# Nanobody edits against the SpoOB alpha-helical domain-containing protein

Target, the SpoOB alpha-helical domain-containing protein from Bacillales: METEKLTVGKALKFARHDFLNELQLMLLYMDLEDTPNARRTLLEATERMRHISMLEKLHMPKTEVWLSTFEWNHTVFSKKIKCNIVAGNRVAEDYAVADYLEQLICAIEKVVDPLEEYIVHIDVGATQDEWSIQLTIEGPLSEIPLKSQTVEGFQVSKICKDEQWTFTLSGQ

Starting nanobody: QVQLVESGGGLVQPGRSLRLSCAASGYSFSFLVMAWYRQAPGKQRELVASISPRGEEIYADSVKGRFTISRDNGKNTVYLQMNSLKPEDTAVYYCNVAYTDYWGQGTQVTVSS

Co-folded model of the target and the binder:
Amino acid sequence: METEKLTVGKALKFARHDFLNELQLMLLYMDLEDTPNARRTLLEATERMRHISMLEKLHMPKTEVWLSTFEWNHTVFSKKIKCNIVAGNRVAEDYAVADYLEQLICAIEKVVDPLEEYIVHIDVGATQDEWSIQLTIEGPLSEIPLKSQTVEGFQVSKICKDEQWTFTLSGQ
Amino acid sequence: QVQLVESGGGLVQPGRSLRLSCAASGYSFSFLVMAWYRQAPGKQRELVASISPRGEEIYADSVKGRFTISRDNGKNTVYLQMNSLKPEDTAVYYCNVAYTDYWGQGTQVTVSS
């Protein structure tokens, strides 16, 4: 399924609204004198930004953009991203990886309940020579009929366990 | 630009339930943090509940466990389910886009024997 094209103008608008919403949540908890939740909201926002900024170290700009922005076009999903990336000389088919991730999220979106919200846990890892991107979908999921795909330059695996789907892309 | 219209208020007996609705118009509804406030006569307006675009719900202590906020982005609507109503819940309830000047006109909720 083709989604609406993301322009620079729309990306700036979405990023501004996301940031404002995080501030608004913190302010709401402060107005209620709920200091533990206000602190939690702030810490989660800063940790998310730190991990997103680490994506630059992958040297995969198309994939970095996709990981940072996909939930704006796929609104049934919310992401939680974690990165452990070492700078290195990895060679990756950036466009092919980004394209596969888009195809994957679209396939998942077709089988989930559009009235529910699904959390996508994203773990991005890289050593000097290897990289991996792992997506784990949590929530009340039905069976997901995913097509096998042959992809150039990286490996894809999937695991279904205990109402959790895990998809791993990796390469060298 | 966001316009907000509340409905669902009324007179009810203690212990009963009401469901408030707030219909919003505007392209940005799905990106907004929406809130319900209330104001009783002679008191300051107070936050009742709010819900973020991704569904994080925030409740004032006085309504926790009794009220549930929800949203339907497809209908541009936010709801407040009010159960186990008490006379202390009597107030005008307002829909608001959090920390903006966008307010509805309010809907009266009266809880009395």

Every structure and every binding result described here is computed by a model; none has been measured in a laboratory.

## Ser30 to Arg, Gly55 to Asn, Glu56 to Arg

What happens when CDR1 residue Ser30, which has no steady contact, becomes Arg, while in CDR2 Gly55 becomes Asn and Glu56 becomes Arg? Glu56 begins with a salt bridge to the target's Arg40 and a hydrogen bond to its Tyr29.

Prediction: The modelled interaction gets stronger than in the starting design, and all three edits carry forward. Arg56 gives up the salt bridge, packs on target Leu25 and hydrogen-bonds to Thr41. Arg30 only grazes Phe14, Trp72 and Thr75, and Asn55 stays at the edge of Glu117. Backbone hydrogen bonds from Phe31 and Ala98 disappear, so the contacts do not clearly explain the gain.

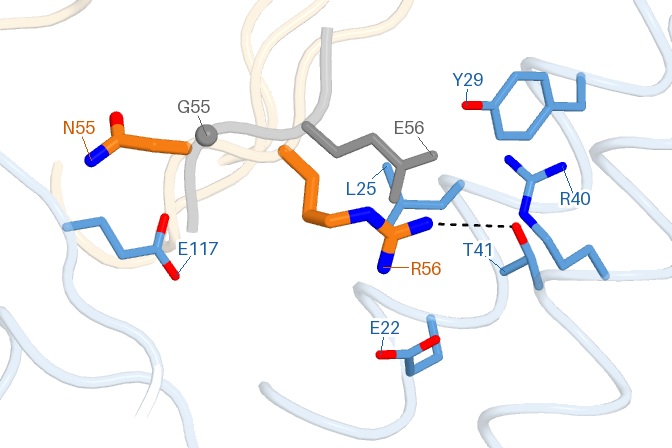
Glu56 to Arg and Gly55 to Asn, with target residues including Leu25, Tyr29, Arg40 and Thr41; old side chains are gray, new ones orange and target residues blue. Dashes in these pictures mark polar contacts in a single prediction; a bond that most other predictions lack is treated as absent in the text.

## Arg54 to His, Glu57 to Lys

Both positions are in CDR2. Arg54 forms salt bridges with the target's Asp18 and Glu71, and Glu57 lightly touches Tyr29. What do His54 and Lys57 do instead?

Prediction: Predicted affinity increases, and both edits join the running best. His54 loses the salt bridges but keeps packing on Glu71, adds Thr75, Phe77 and Ser78, and hydrogen-bonds to the backbone of Thr75 and Phe77. Lys57 hydrogen-bonds to the backbone of Leu115. One likely reason is charge: Lys suits a target loop containing Glu116 and Glu117 better than Glu does.

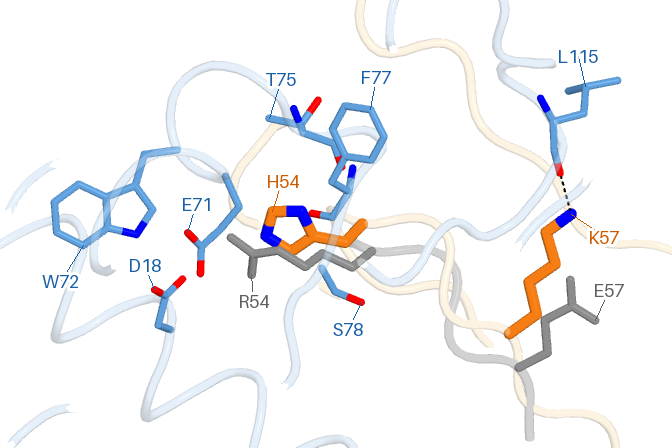
Arg54 to His and Glu57 to Lys, with target residues including Asp18, Glu71, Phe77 and Leu115.

## Val33 to Arg, Tyr99 to Gln

Val33, in CDR1, packs on the target's Asn21 and Gln24. Tyr99, in CDR3, packs on Gln24, Leu27, Leu28 and Asp31, and hydrogen-bonds to Asp31 and to the backbone of Leu27 and Leu28. Can Arg33 and Gln99 take over?

Prediction: This pair is predicted to bind more weakly than the running best, which stays unchanged. Arg33 packs on Gln24, Leu25 and Leu28, and the binder's Arg56 gains a salt bridge with Glu117. Gln99, however, only brushes Leu20, Asn21 and Gln24. The loss probably reflects Gln lacking Tyr's aromatic ring.

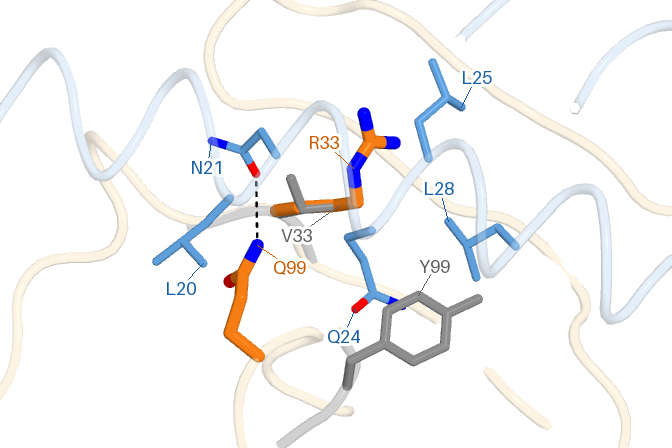
Tyr99 to Gln and Val33 to Arg, the old binder laid onto the new pose, with target residues Leu20, Asn21, Gln24, Leu25 and Leu28.

## Asn55 to Thr, Tyr99 to Trp

Asn55 now hydrogen-bonds to the backbone of the target's Pro114. What if it becomes Thr, while Tyr99 becomes the larger aromatic Trp?

Prediction: Predicted affinity is much lower, so neither edit is kept. Thr55 switches its hydrogen bond to the backbone of Val76. Trp99 still packs on Gln24 and Leu27 but loses Leu28, Asp31 and every hydrogen bond Tyr99 made. Aromatic bulk alone apparently does not replace Tyr's mix of ring and hydroxyl.

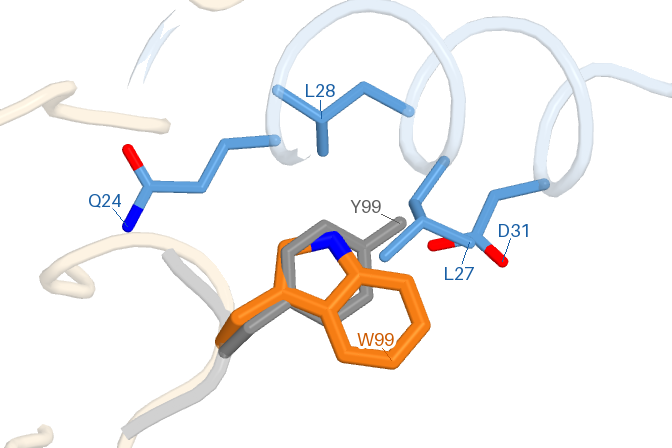
Tyr99 to Trp, with target residues Gln24, Leu27, Leu28 and Asp31.

## Val33 to His, Pro53 to Tyr, Tyr99 to Leu

This step edits all three loops: Val33 in CDR1, Pro53 in CDR2, which packs on the target's Asn21, and Tyr99 in CDR3. How do His, Tyr and Leu fare in their places?

Prediction: The modelled interaction gets far weaker, and the running best stands. The model settles on no reliable placement, so the new contacts cannot be read. Leu99 cannot make side-chain hydrogen bonds, which may contribute, but the three edits cannot be separated.

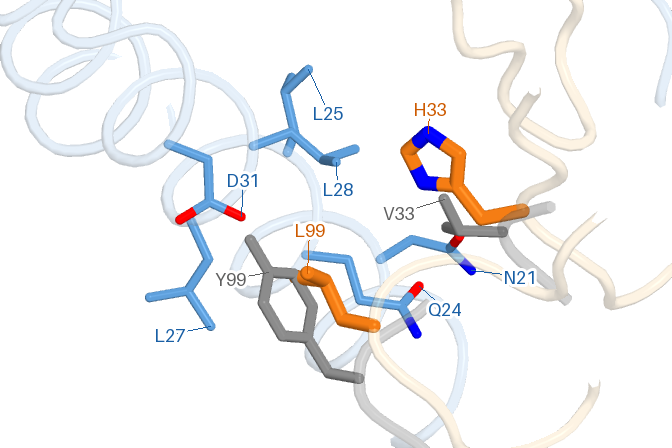
Tyr99 to Leu and Val33 to His, with target residues including Asn21, Gln24, Leu28 and Asp31.

## Pro53 to Thr, Tyr99 to Gly

Does a small polar residue at 53 work alongside the removal of the whole side chain at 99?

Prediction: No; the design is predicted to bind more weakly, and the running best is unchanged. Thr53 replaces packing on the target's Asn21 with a hydrogen bond to it. Gly99 has no steady contact. The binder's Tyr37 picks up a hydrogen bond to Asp31 and Ala98 packs on Leu28, but this seems not to make up for the missing Tyr99 side chain.

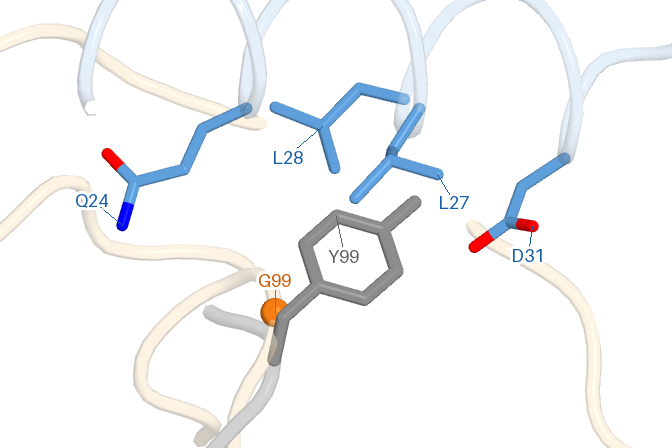
Tyr99 to Gly, with target residues Gln24, Leu27, Leu28 and Asp31.

## Phe31 to Pro, Pro53 to Glu, Tyr99 to Leu

Phe31, in CDR1, packs on the target's Lys13, Phe14 and His17, and its backbone hydrogen-bonds to Asn21. What follows from Pro31, Glu53 and Leu99 together?

Prediction: Predicted affinity decreases sharply, and none of the edits is carried forward. With no dependable pose, the replacement contacts remain unknown. Pro31 and Leu99 both remove aromatic rings, a plausible source of the loss, though Glu53 may also matter.

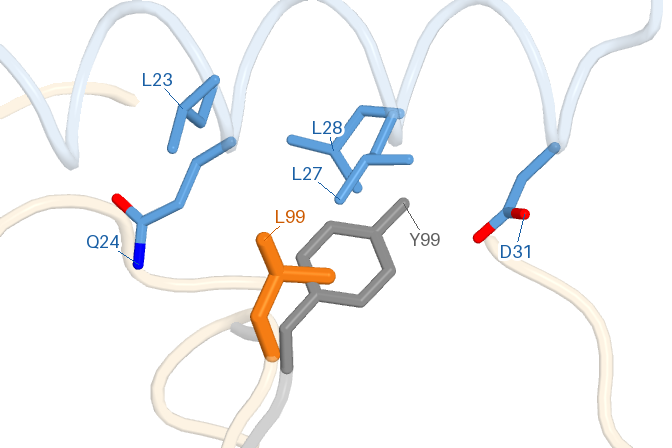
Tyr99 to Leu, with target residues Leu23, Gln24, Leu27, Leu28 and Asp31.

## Arg30 to Ser, His54 to Arg, Lys57 to Glu

What if three positions return to their starting residues? In the running best, Arg30 hydrogen-bonds to the backbone of the target's Trp72.

Prediction: Predicted affinity is lower, so Arg30, His54 and Lys57 remain. Ser30 has no steady contact. Arg54 regains a salt bridge with Glu71 and keeps a hydrogen bond to the backbone of Phe77, but loses packing on Thr75, Phe77 and Ser78. Glu57 barely reaches Tyr29, and Asn55 loses its bond to Pro114. Restoring a negative charge near Glu116 and Glu117 may be part of the cost.

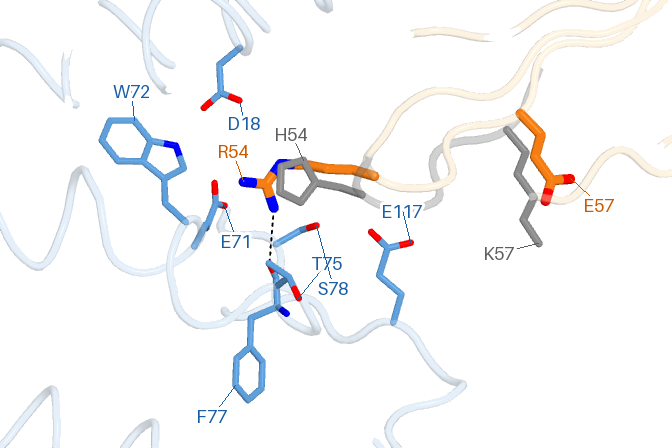
His54 to Arg and Lys57 to Glu, with target residues including Asp18, Glu71, Phe77 and Glu117.

## Ser52 to Asn, Ile58 to Phe, Tyr99 to Arg

In CDR2, Ser52 packs on the target's Leu25, and Ile58 packs on Leu25, Leu28 and Tyr29. Can Asn52, Phe58 and Arg99 serve as well?

Prediction: The modelled interaction becomes much weaker, leaving the running best in place. No trustworthy pose emerges to show what the new residues touch. Arg99 puts a charged chain where an aromatic ring met Leu27 and Leu28, a possible reason, but the other edits could share the blame.

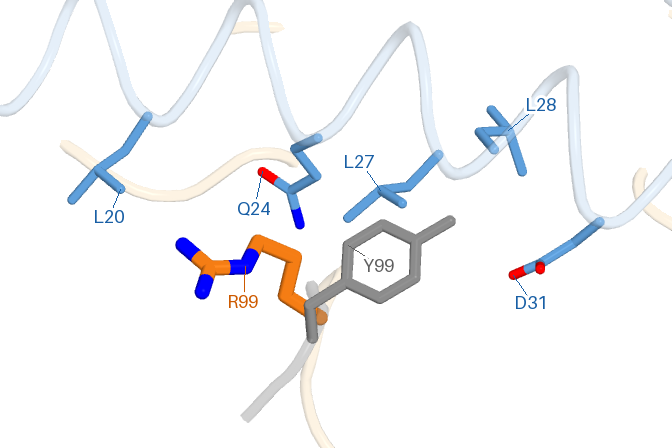
Tyr99 to Arg, with target residues Leu20, Gln24, Leu27, Leu28 and Asp31.

## His54 to Ser, Arg56 to Lys, Ile58 to Asp

This step stays within CDR2. Are the smaller Ser54, the still-positive Lys56 and the acidic Asp58 tolerated?

Prediction: This version is predicted to bind far more weakly, and all three edits are dropped. The model gives no firm placement for them. Asp58 would bring charge to the greasy surface of target residues Leu25 and Leu28, a likely problem, yet the step does not isolate it.

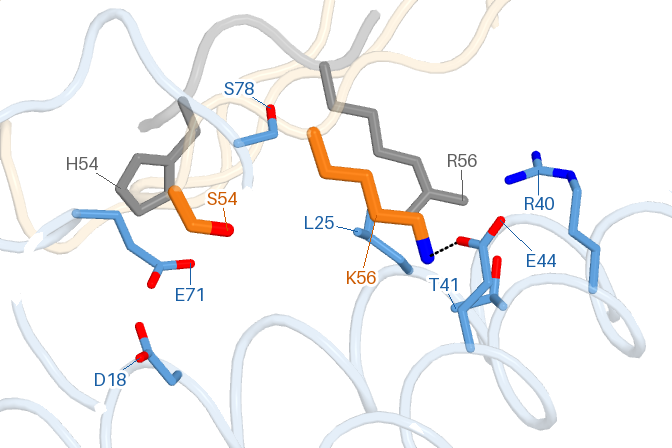
Arg56 to Lys and His54 to Ser, with target residues including Asp18, Leu25, Thr41 and Glu71.

## Pro53 to Phe, His54 to Leu, Asn55 to Gln

What do two greasy side chains and a longer amide do in neighboring CDR2 positions?

Prediction: Predicted affinity falls by a large margin, and the running best holds. Phe53 packs on the target's Phe14 and Asp18, while Leu54 packs on Asp18, Glu71 and Trp72. Gln55 moves its hydrogen bond from the backbone of Pro114 to that of Thr75. Lys57 exchanges its backbone bond at Leu115 for a salt bridge with Glu117. The nonpolar Leu54 cannot keep His54's hydrogen bonds, which may explain part of the loss.

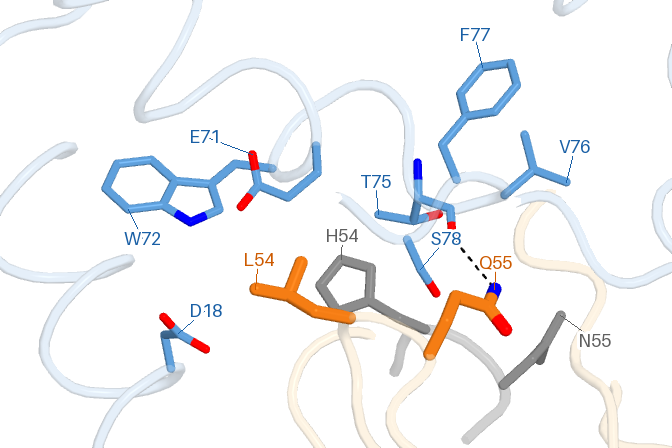
His54 to Leu and Asn55 to Gln, with target residues including Glu71, Trp72, Thr75 and Phe77.

## Asn55 to Trp, Ile58 to Arg, Tyr99 to Trp

Could Trp at 55 and 99, with Arg at 58, hold the same surface?

Prediction: Far weaker binding is predicted than for the running best, which does not change. The pose is too uncertain to reveal new contacts. Arg58 places a positive charge where Ile58 packed on target Leu25 and Leu28, a plausible mismatch, though both Trp edits are also in play.

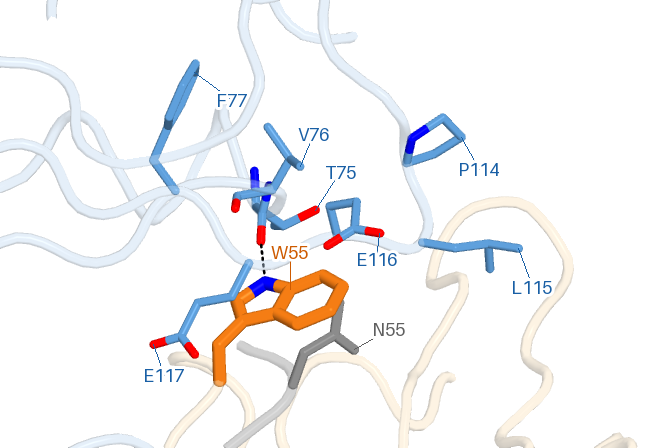
Asn55 to Trp, with target residues including Thr75, Pro114, Leu115 and Glu117.

## Ser50 to Trp, Lys57 to His, Ala98 to His

Ser50, in CDR2, packs on the target's Leu28, and the backbone of Ala98, in CDR3, hydrogen-bonds to Gln24. What do Trp50, His57 and His98 change?

Prediction: The modelled interaction weakens greatly, and no edit is retained. Trp50 packs on both Leu25 and Leu28, and His98 packs on Leu28 without the backbone bond. His57 merely grazes Leu115. Contacts also thin out at Phe31, Val33 and Leu47, perhaps because the much larger Trp50 and His98 disturb the fit.

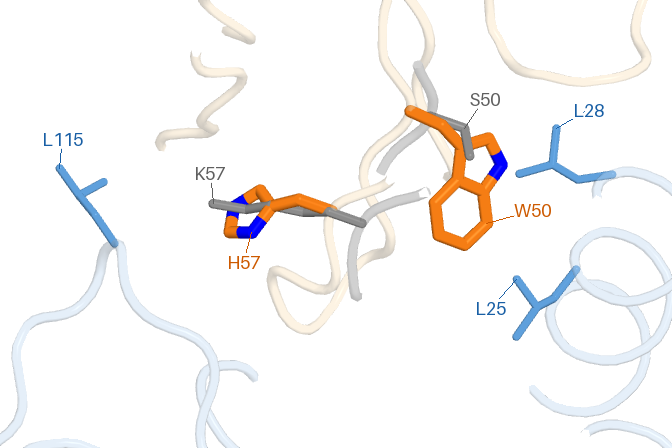
Ser50 to Trp and Lys57 to His, with target residues Leu25, Leu28 and Leu115.

## Phe31 to Tyr, Tyr99 to Phe

Here a hydroxyl is added at 31 and removed at 99. Does the binder notice?

Prediction: It does: predicted affinity decreases greatly, and the running best remains. Phe99 still packs on the target's Gln24, Leu27 and Leu28, but loses Asp31 and all the hydrogen bonds. Tyr31 keeps Phe14 and His17 but loses Lys13 and the backbone bond to Asn21. The missing hydroxyl at 99 is a likely contributor, although Tyr31 could be another.

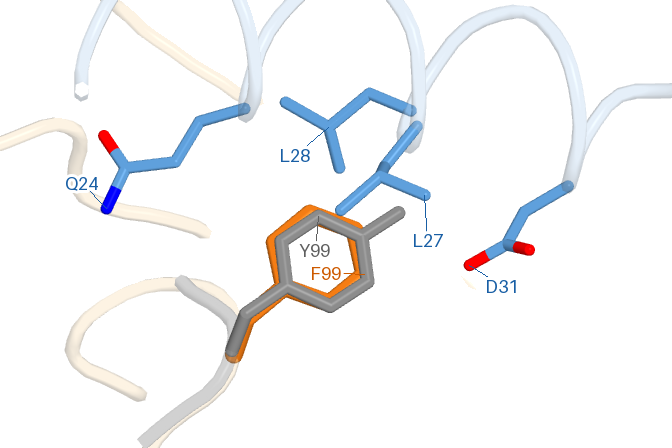
Tyr99 to Phe, with target residues Gln24, Leu27, Leu28 and Asp31.

## Asn55 to Gly, Arg56 to Glu, Thr100 to Ser

Two CDR2 positions return to their starting residues, and Thr100, a CDR3 residue with no steady contact, becomes Ser. Does the original salt bridge help here?

Prediction: The design is predicted to bind more weakly, so Asn55 and Arg56 stay. Glu56 recovers its salt bridge with the target's Arg40 and its hydrogen bond to Tyr29. Gly55 loses the bond to Pro114, and His54 stops packing on Thr75 and Phe77. Ser100 is as idle as Thr100. The lost contacts may outweigh the regained charge pairing.

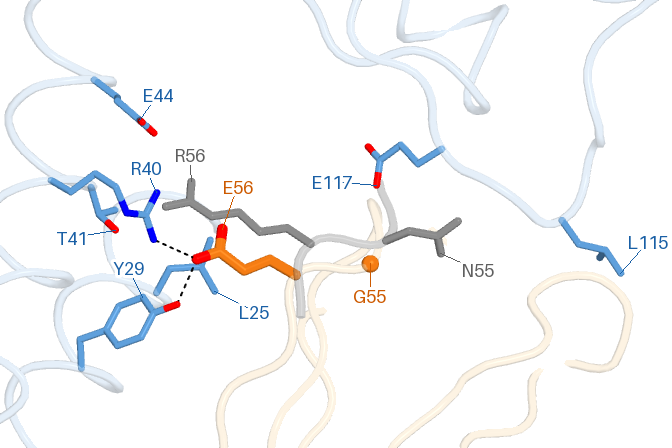
Arg56 to Glu and Asn55 to Gly, with target residues including Leu25, Tyr29, Arg40 and Glu117.

## Phe31 to Trp, Val33 to Thr, Tyr99 to Leu

Can a larger ring at 31 and a polar residue at 33 support Leu99?

Prediction: Predicted affinity is far lower, and the running best is kept. Trp31 adds packing on the target's Trp72 but loses Lys13 and the backbone bond to Asn21. Thr33 hydrogen-bonds to Asn21 and Gln24. Leu99 packs only on Gln24 and Leu27, and its inability to hydrogen-bond through its side chain probably hurts.

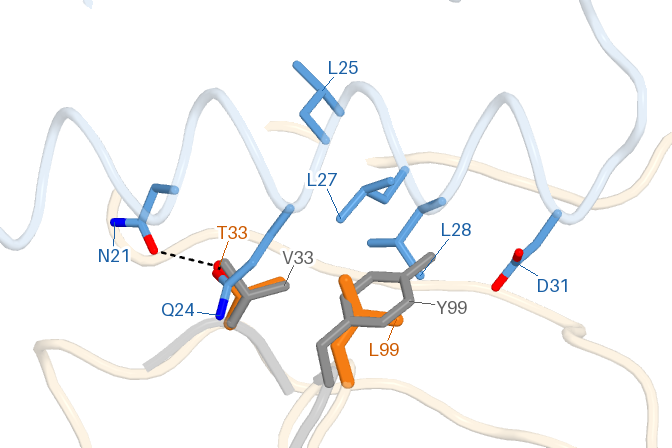
Tyr99 to Leu and Val33 to Thr, with target residues including Asn21, Gln24, Leu28 and Asp31.

## Phe31 to His, Tyr99 to Trp

What does His31 do when Trp99 is present?

Prediction: The modelled interaction gets weaker, so both edits are set aside. His31 keeps Phe14 and the backbone bond to the target's Asn21, and adds a hydrogen bond to the backbone of Trp72. Trp99 packs on Leu20 and Gln24, away from Leu27, Leu28 and Asp31. Losing Tyr99's polar contacts may be the larger cost, but the pair is not separated.

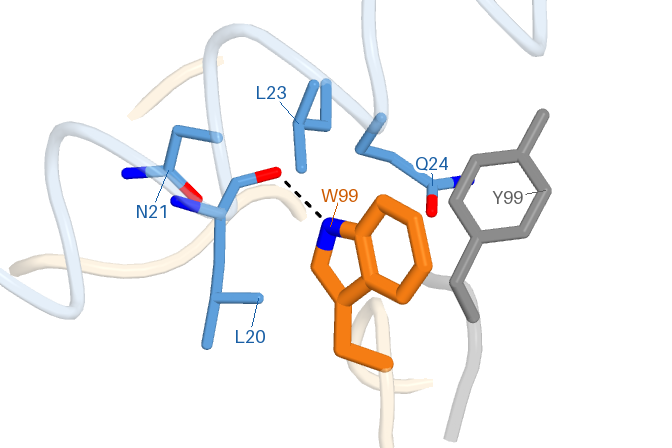
Tyr99 to Trp, the old binder laid onto the new pose, with target residues Leu20, Asn21, Leu23 and Gln24.

## Arg56 to Tyr, Ile58 to Asn

How do an aromatic residue at 56 and a polar amide at 58 compare with Arg56 and Ile58?

Prediction: They are predicted to bind much more weakly, and the running best is unchanged. The model offers no reliable pose for either. Asn58 is a poor match for the greasy target residues Leu25 and Leu28, which may matter, but Tyr56 could contribute too.

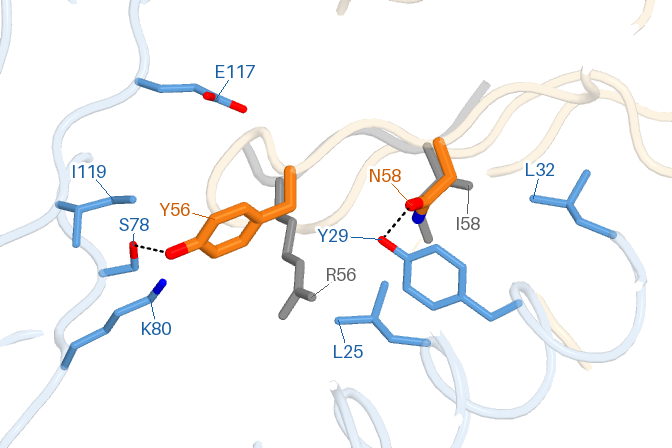
Arg56 to Tyr and Ile58 to Asn, with target residues including Leu25, Tyr29, Leu32 and Glu117.

## The overall best design

The best design carries Arg30, His54, Asn55, Arg56 and Lys57. It is predicted to bind far more tightly than the starting nanobody, with moderate confidence in its modelled interface.

Final nanobody: QVQLVESGGGLVQPGRSLRLSCAASGYSFRFLVMAWYRQAPGKQRELVASISPHNRKIYADSVKGRFTISRDNGKNTVYLQMNSLKPEDTAVYYCNVAYTDYWGQGTQVTVSS

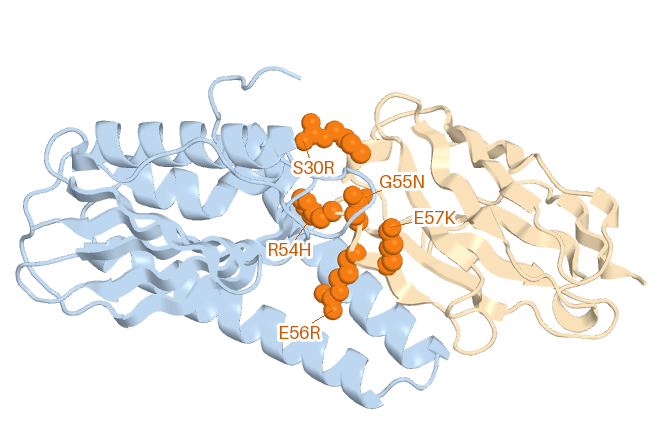
The whole final complex, target pale blue and binder pale orange, with the side chains that differ from the start shown as orange spheres.

## What this target favors in a binder

Which positions carry the modelled interface? The predictions favor Tyr at 99, where a ring packs beside target Leu27 and Leu28 and hydrogen bonds reach Asp31 and the nearby backbone. Gln, Trp, Leu, Gly, Arg and Phe all accompany losses there, though always alongside other edits.

At 58, the predictions favor greasy Ile against Leu25, Leu28 and Tyr29. Asp, Arg and Asn are best avoided, and Phe brings no gain in the one combination tried. At 31 and 33, Phe and Val remain the safest choices, but every alternative is tested with a change at 99, so their own effects are unresolved.

In the rest of CDR2, the favored set is His54, Asn55, Arg56 and Lys57, which can hydrogen-bond to the target and place positive charge near its acidic loop. Returning to the starting residues, in two separate groups, lowers predicted affinity. Arg30 belongs to the favored set too, with less certainty about its share. Pro53 also outlasts Tyr, Thr, Glu and Phe, again only in combinations.

What should a designer avoid? Trading Tyr99 for bulk or grease alone, putting charge at 58, and assuming that one salt bridge, such as Glu56 with Arg40, outweighs the surrounding contacts. Since no edit is tested alone, these remain predicted preferences rather than settled rules.